# A nanobody against a bacterial YwqK family antitoxin

The target was a bacterial toxin-antitoxin system YwqK family antitoxin.

Target sequence: MNEELVVDGERVDRYANGTVKAVGHVRDGQLDGAWRWYRIDGSLMRTGQFDLGVQVGQWQTFDRTGRLVKTTTFKPRPVA

Starting nanobody (both chains numbered sequentially): QVQLVESGGGLVQPGGSLRLSCAASGFISSIIAMNWYRQVPGQGLEWVTSIMDDGHTEYADSVKGRFTVSRDNPKSTVSLQMNSLKPEDTGVYYCMAFTLLPGADDHWGQGTQVTVSS

Computed backbone of the complex, before any changes:
């Protein structure tokens, strides 16, 4: 069922009613780059980005009216 | 995999109170929001309230001031205190966990019935 998690490229996940749940990219089976999440009613809930599965940079949470209610900043991916 | 179990529903008179609980188990570290929805007879599914992993809460206008969502344990249990209940609040209340993982279904509980009637 979830074998599509290993498919690289743009990804759109949907709720059972067909509305968009999440949009972003997958690389090497991991979340990578910008991602957006939506509530079941279609309102934007959260934006952020990953560096191969690691949360990085600014992450923003919005209320149902579209107002920014929180920003969290994550450090860049650690250098090996 | 996340499992959710709601409890606390029941029959109550108008003006009364109930406290619902949602207990999460399994891979709870993937949960970024816990939500309450309700299925009201003759209507579609209605969002009621949410509590985010950062503590932010949000309420539908129809319940604001009467309902309070809270986290009893930082990651595993969420409660919904419902005060000043009205017949219009009657319905099946579902807890739903929203996770960051793409491709995973949203995790819903089985629901708990709330009936507000004389």
């Amino acid at each position: 069922m979830n074998e599509e998690l290993v498919v690289d490229g743009e990804r759109v996940d949907r709720y059972a009613n067909g509305t968009v749940k999440a949009v972003g990219h997958v690389r090497d089976g991991q979340l990578d780059g910008a991602w957006r999440w939506y509530r079941i009613d279609g309102s934007l809930m959260r934006t952020g980005q990953f560096d191969l599965g690691v949360q990085v940079g600014q992450w923003q949470t919005f209320d149902r009216t579209g107002r920014l209610v929180k920003t969290t900043t994550f450090k860049p991916r650690p250098v090996a | 995999q996340v499992q959710l179990v709601e409890s606390g529903g029941g029959l109550v008179q108008p003006g009364g109170s109930l406290r619902l609980s949602c207990a999460a188990s399994g891979f709870i570290s993937s949960i970024i929001a816990m939500n309450w929805y309700r299925q009201v007879p003759g209507q579609g599914l209605e969002w009621v309230t949410s509590i985010m992993d950062d503590g932010h809460t949000e309420y539908a206008d129809s319940v604001k001031g009467r309902f309070t969502v809270s986290r009893d344990n930082p990651k595993s249990t969420v409660s919904l205190q419902m005060n000043s209940l009205k017949p219009e609040d009657t319905g099946v209340y579902y807890c739903m966990a929203f996770t960051l993982l793409p491709g995973a279904d949203d995790h819903w509980g089985q629901g708990t019935q709330v009936t507000v009637s004389s």

All structures and binding outcomes described here were computed rather than measured.

## 1. Asp54Asn

The binder's Asp54, in CDR2, rested against the target's Lys70. With Asn there, the variant ranked worse than the starting design and was dropped. It could not be docked reliably, so any benefit of negative charge near the lysine remained conjecture.

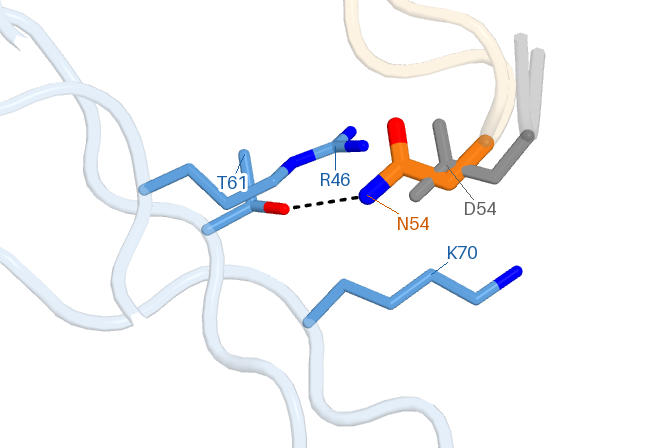
Asp54Asn beside target Arg46, Thr61 and Lys70, with the old side chain gray, the new one orange and target residues blue. These views use one predicted model apiece and draw its polar contacts as dashes; the text goes by what most predictions agree on, which may be fewer bonds.

## 2. Ala104Ser

In CDR3, the backbone of Ala104 hydrogen-bonded to the target's Lys21. Ser left predicted affinity essentially unchanged and was not kept. It only grazed target Arg14 and Lys21, suggesting that the lost bond mattered little.

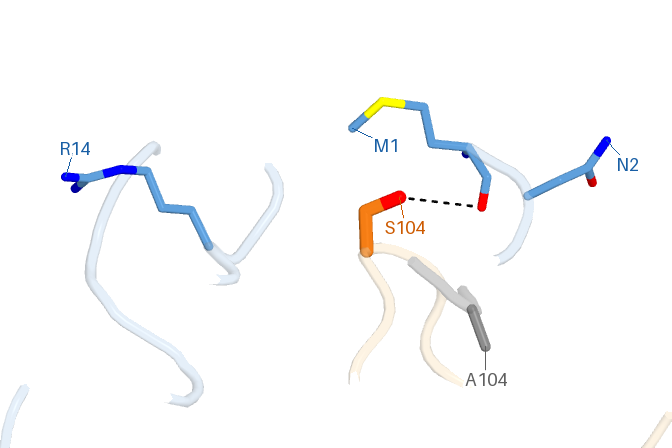
Ala104Ser near target Met1, Asn2 and Arg14, with the old binder overlaid on the new pose.

## 3. Phe98Asp

Phe98 of CDR3 lay against the target's Tyr15, Lys21, Trp37 and Met45. Replacing it with Asp increased predicted affinity greatly, making this the best design so far. Asp98 hydrogen-bonded to Tyr15 and still touched Met45, while the binder's Ser50 gained a hydrogen bond to target Arg64. A small carboxylate may have suited a site bordered by a hydroxyl and a lysine better than a bulky ring did.

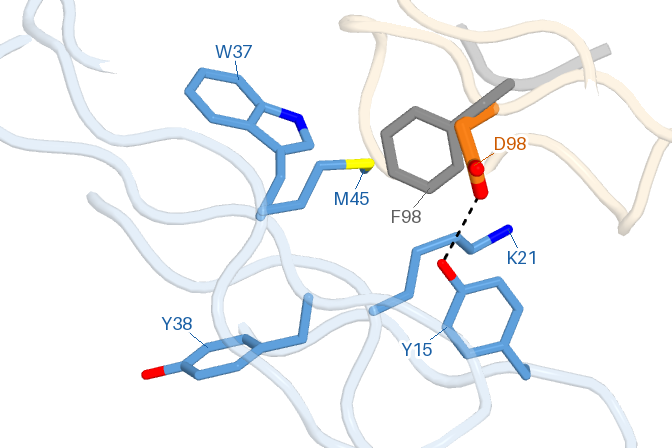
Phe98Asp among target Tyr15, Lys21, Trp37 and Met45.

## 4. His56Tyr

His56 of CDR2 touched the target's Val69. The Tyr variant came out ahead in the prediction and was carried forward with Asp98. The larger ring covered both Val69 and Thr61, probably burying more nonpolar surface. The binder's Glu58 also escaped the like charge of target Asp63, although the Ser50 bond disappeared.

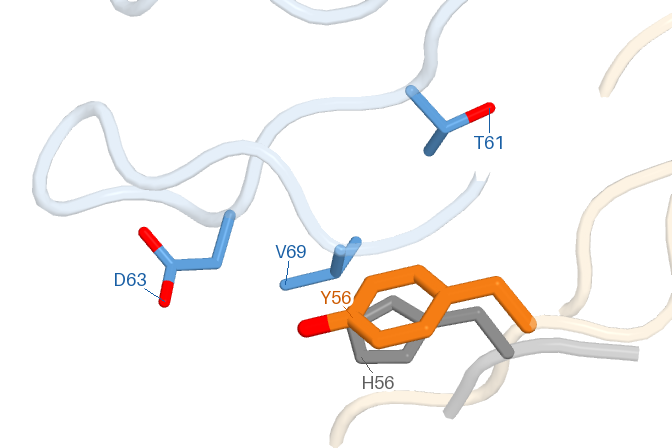
His56Tyr with target Thr61, Asp63 and Val69.

## 5. Asp54Asn

The binder's Asp54 now hydrogen-bonded to target Thr61 and met Lys70 through both packing and a backbone hydrogen bond. In this setting, Asn scored far below the best design so far. The pose shifted, both bonds vanished, and the binder's Glu58 again approached target Asp63. Here the amide apparently could not hold the loop in place.

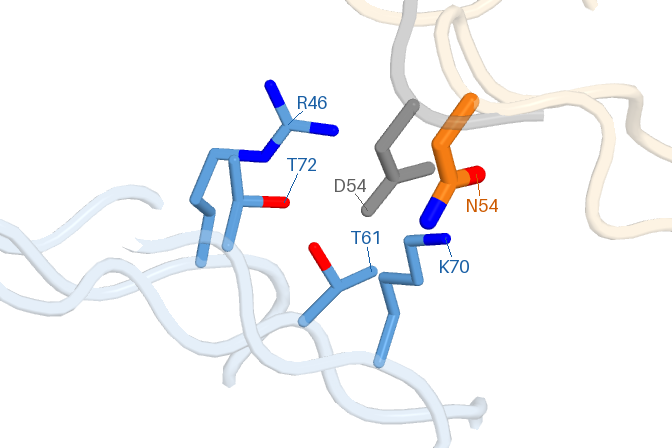
Asp54Asn with target Arg46, Thr61, Lys70 and Thr72.

## 6. Met52Gln

Met52 of CDR2 packed against the target's Met45. Gln was predicted to impair binding severely. It hydrogen-bonded to target Arg46 but abandoned Met45, and the binder's Met96 lost touch with target Ile40. An exposed polar bond was probably poor compensation for hydrophobic packing.

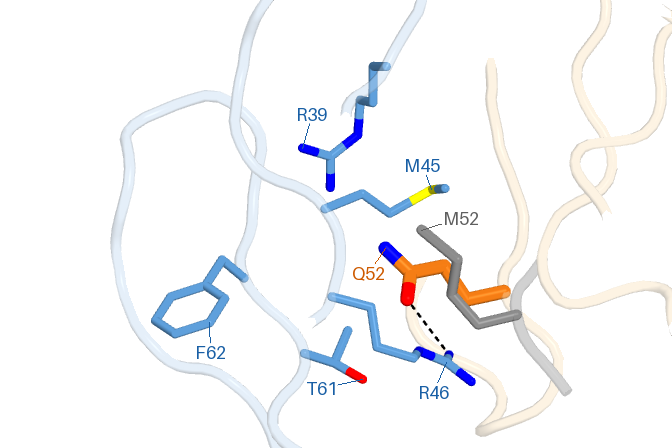
Met52Gln with target Arg39, Met45, Arg46 and Thr61.

## 7. Ile32Val/Ser50Tyr

Ile32 of CDR1 sat on the target's Trp37 and Met45, while Ser50 of CDR2 lay at the fringe of target Arg64. The double mutant ranked far worse, and no dependable pose emerged. Reduced packing by Val or crowding by Tyr could have been responsible, but neither was tested alone.

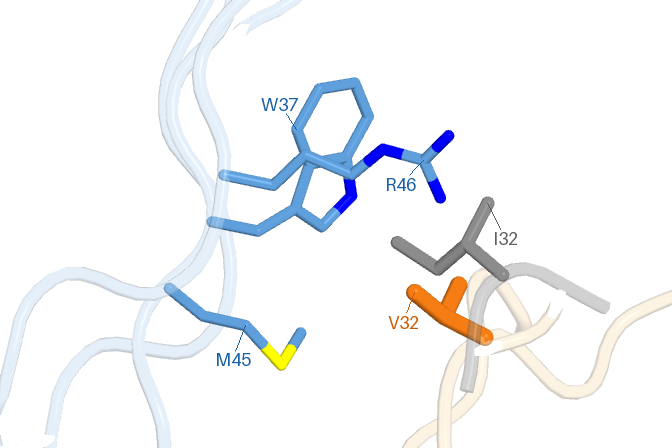
Ile32Val with target Trp37, Met45 and Arg46.

## 8. Leu100Asp

Leu100 of CDR3 nestled among the target's Trp37, Phe50 and Trp59. Predicted affinity decreased with Asp. It touched target Leu31 and Phe50 but neither tryptophan, and the binder's Ile32 came off target Met45. This aromatic patch likely offered a short, charged side chain little in return for shedding its water.

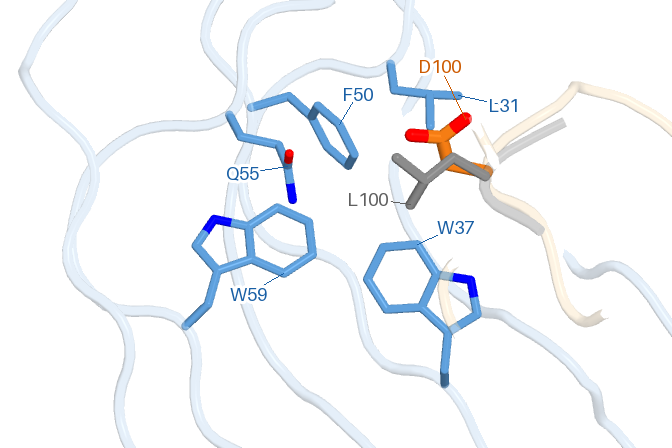
Leu100Asp among target Leu31, Trp37, Phe50 and Trp59.

## 9. Asp53Gly/Leu101Pro

Asp53 of CDR2 formed a salt bridge with the target's Arg46, whereas Leu101 of CDR3 had no lasting partner. Together, the mutations came out behind in the prediction. Pro101 reached target Leu31 and Trp35, but Gly53 made no steady contact and the binder's Leu100 left target Trp59. The missing salt bridge was a plausible cause, though proline may also have contributed.

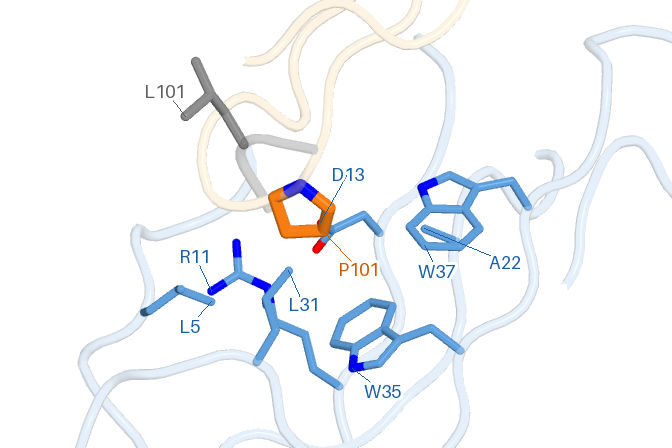
Leu101Pro with target Leu5, Leu31, Trp35 and Trp37.

## 10. Asp54Tyr/Tyr56Asp

This variant exchanged two CDR2 residues: Asp54, bonded to target Thr61 and Lys70, and Tyr56, lying over Thr61 and Val69. It scored below the best design so far. Tyr54 touched Thr61 and Lys70 without hydrogen bonds, and Asp56 scarcely reached Val69. The acid and the ring seemed to serve distinct sites, though their separate costs were unresolved.

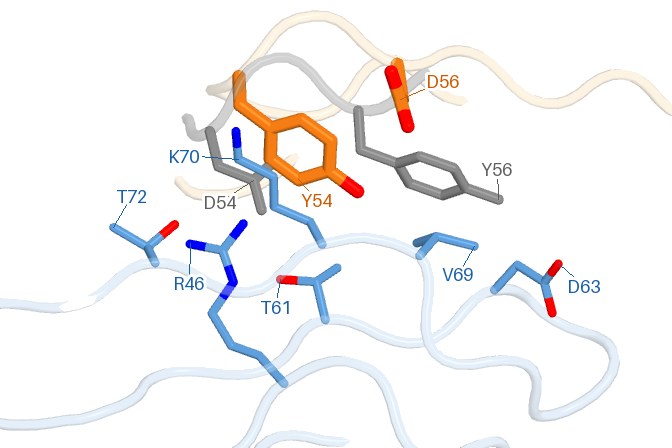
Asp54Tyr/Tyr56Asp with target Arg46, Thr61, Val69 and Lys70.

## 11. Asp54Gln

Asp54, the binder's link to target Thr61 and Lys70, was next changed to Gln. The variant ranked worse. Gln54 still leaned on Lys70 but formed neither hydrogen bond, perhaps because the longer, neutral side chain fitted the local geometry poorly.

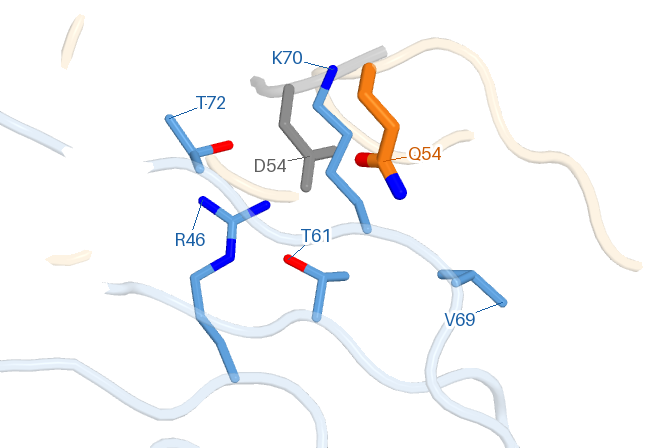
Asp54Gln with target Arg46, Thr61, Val69 and Lys70.

## 12. Leu100Tyr/Gly103Ser

In CDR3, Leu100 contacted the target's Trp37, Phe50 and Trp59, and the backbone of Gly103 bonded to target Asp13. The pair of mutations was predicted to improve binding and joined Tyr56 and Asp98 in the best design so far.

Tyr100 packed against both tryptophans, hydrogen-bonded to target Arg46 and bonded to Trp37 through its backbone. Ser103 preserved the Asp13 bond. The binder's Asp54 also gained a salt bridge to Arg46, and its Pro102 reached target Trp35. A ring with a polar tip plausibly suited an aromatic patch edged by arginine, but neither mutation was isolated.

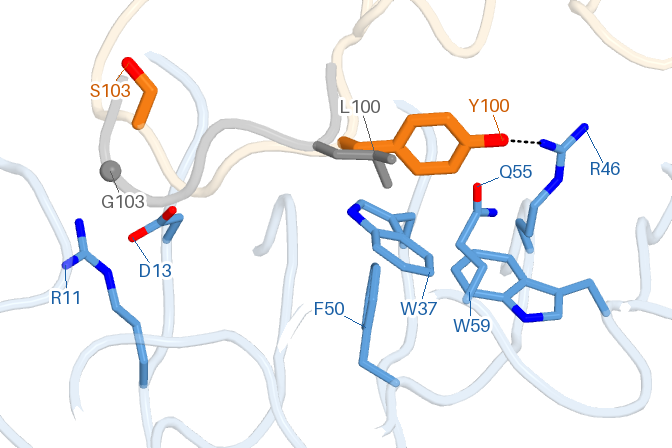
Leu100Tyr/Gly103Ser with target Asp13, Trp37, Arg46 and Trp59.

## 13. Leu101Val

The binder's Leu101 still had no persistent contact with the target. The Val variant scored about the same and was not adopted. Val101 found no partner either, consistent with a position outside the interface.

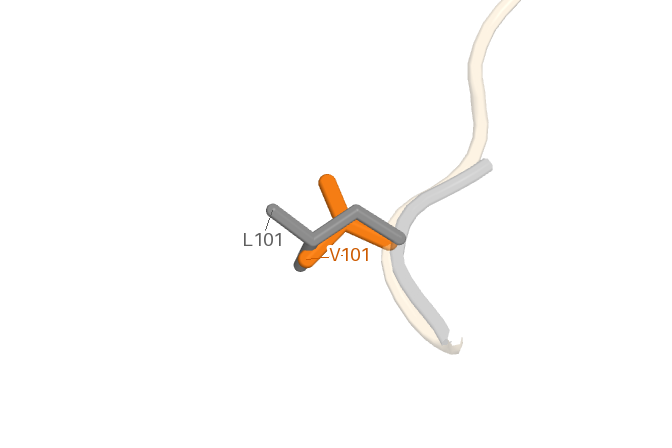
Leu101Val, with no target residue close enough to be drawn.

## 14. Asp54Tyr

The binder's Asp54 now engaged the target's Arg46 as well as Thr61 and Lys70. With Tyr in its place, predicted affinity decreased. The ring rested on Thr61 and Lys70 but made no polar bonds, and the binder's Tyr100 lost its hold on target Arg46 and Trp59. Bulk here appeared to disturb a network shared by CDR2 and CDR3.

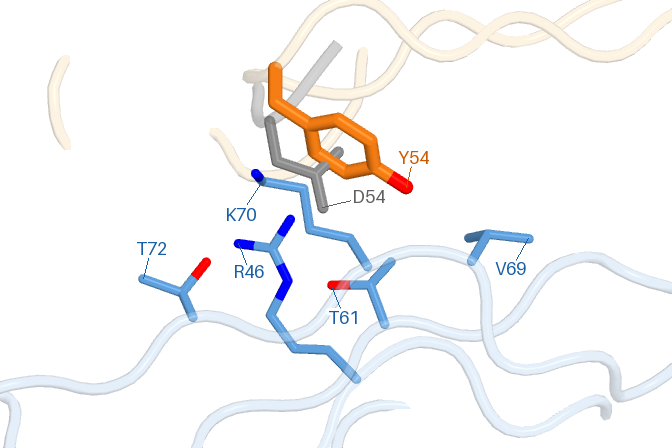
Asp54Tyr with target Arg46, Thr61, Val69 and Lys70.

## 15. Asp53Glu

Asp53 of CDR2 was paired with the target's Arg46. Lengthening it to Glu gave a variant that ranked worse. The salt bridge survived, but the binder's Tyr100 lost its bond to Arg46, and its Pro102 slipped off target Leu5 and Trp35 while bonding to Arg11. The extra methylene may have unsettled the arrangement around Arg46.

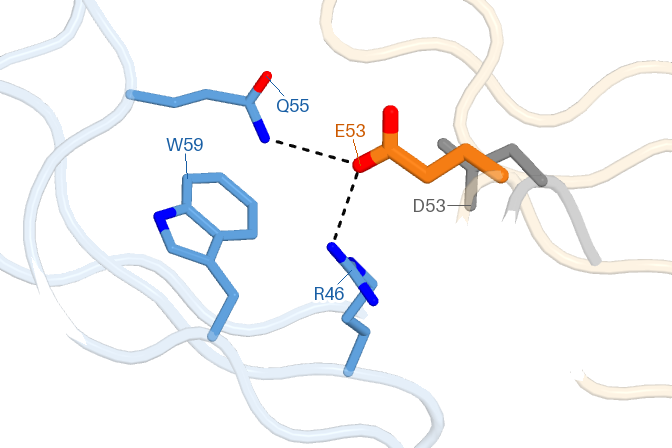
Asp53Glu with target Arg46, Gln55 and Trp59.

## 16. Asp54Asn/Pro102Ser

The binder's Asp54 bonded to target Arg46, Thr61 and Lys70, while Pro102 of CDR3 touched target Leu5, Arg11, Asp13, Leu31 and Trp35. The double mutant came out level in the prediction and was not retained. Asn54 gave up the salt bridge but this time kept both hydrogen bonds, which may have mattered more than charge. Ser102 merely brushed Asp13, and the binder's Ser103 lost its bond to that residue. The contacts did not explain why these losses cost so little.

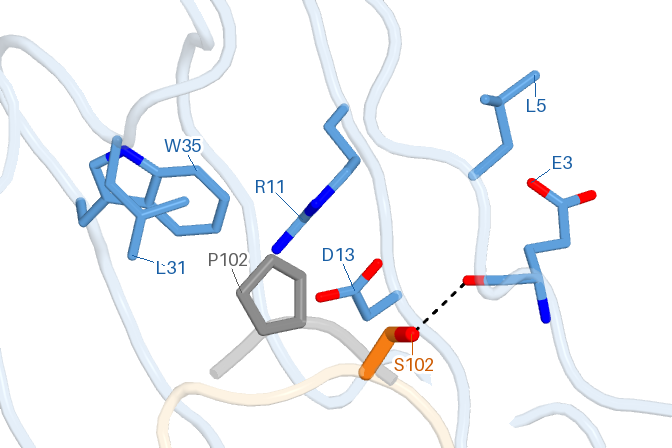
Pro102Ser with target Leu5, Arg11, Asp13, Leu31 and Trp35.

## 17. Gly55Thr

Gly55 of CDR2 had only glancing contact with the target's Lys70. Thr scored far below the best design so far. It found no steady partner, the binder's Asp54 lost its bonds to target Arg46 and Thr61, and its Met52 left target Met45. The turn probably needed a backbone conformation that is easy for glycine but strained for a β-branched residue.

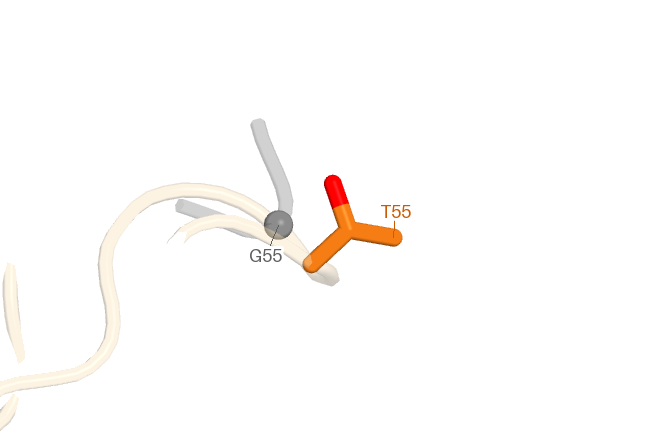
Gly55Thr, with the old binder overlaid on the new pose and no target residue near enough to be drawn.

## 18. Tyr56Asn

The binder's Tyr56 covered the target's Thr61 and Val69. Predicted affinity fell sharply with Asn. The small amide hardly reached Val69, and the binder's Glu58 moved back toward target Asp63. Together with the His and Asp variants, this suggested that the site rewarded a large ring.

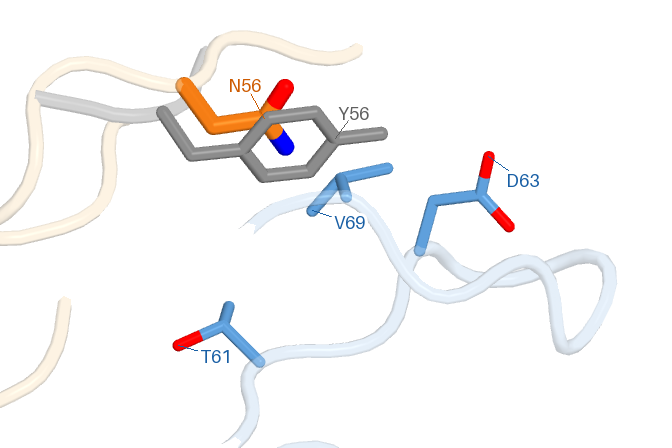
Tyr56Asn with target Thr61, Asp63 and Val69.

## What the predictions favored

The best design overall was variant 12, carrying His56Tyr/Phe98Asp/Leu100Tyr/Gly103Ser. It ranked far better than the starting nanobody, although its modelled interface was only moderately certain.

Final sequence: QVQLVESGGGLVQPGGSLRLSCAASGFISSIIAMNWYRQVPGQGLEWVTSIMDDGYTEYADSVKGRFTVSRDNPKSTVSLQMNSLKPEDTGVYYCMADTYLPSADDHWGQGTQVTVSS

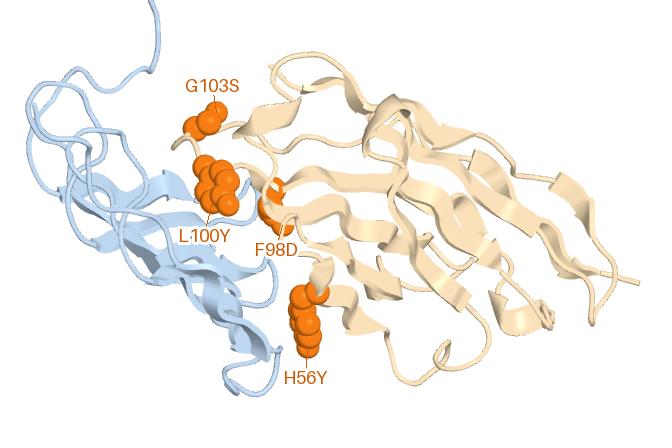
The final complex, with the target pale blue, the binder pale orange and side chains that differ from the start shown as orange spheres.

The predictions favored aromatic and hydrophobic cover on the target's strands: binder Tyr56 over target Thr61 and Val69, Met52 on Met45, and Tyr100, introduced together with Ser103, against Trp37 and Trp59. Short acids suited the neighboring polar sites, with binder Asp98 at target Tyr15, Asp53 at Arg46, and Asp54 among Arg46, Thr61 and Lys70. Gly55 appeared to support that CDR2 network. The binder's Glu58 and Asp106 supplied further salt bridges, to target Arg39 and Arg64 and to Lys21 respectively, but were never varied.

Conservative mutations at binder positions 101 and 104 made little difference. The predictions disfavored Phe at 98, polar replacements at 52, small polar residues at 56 and 100, longer side chains at 53 and 54, and branching at 55. Asn54 was tolerated only in the variant where its hydrogen bonds survived, so Asp remained the safer choice.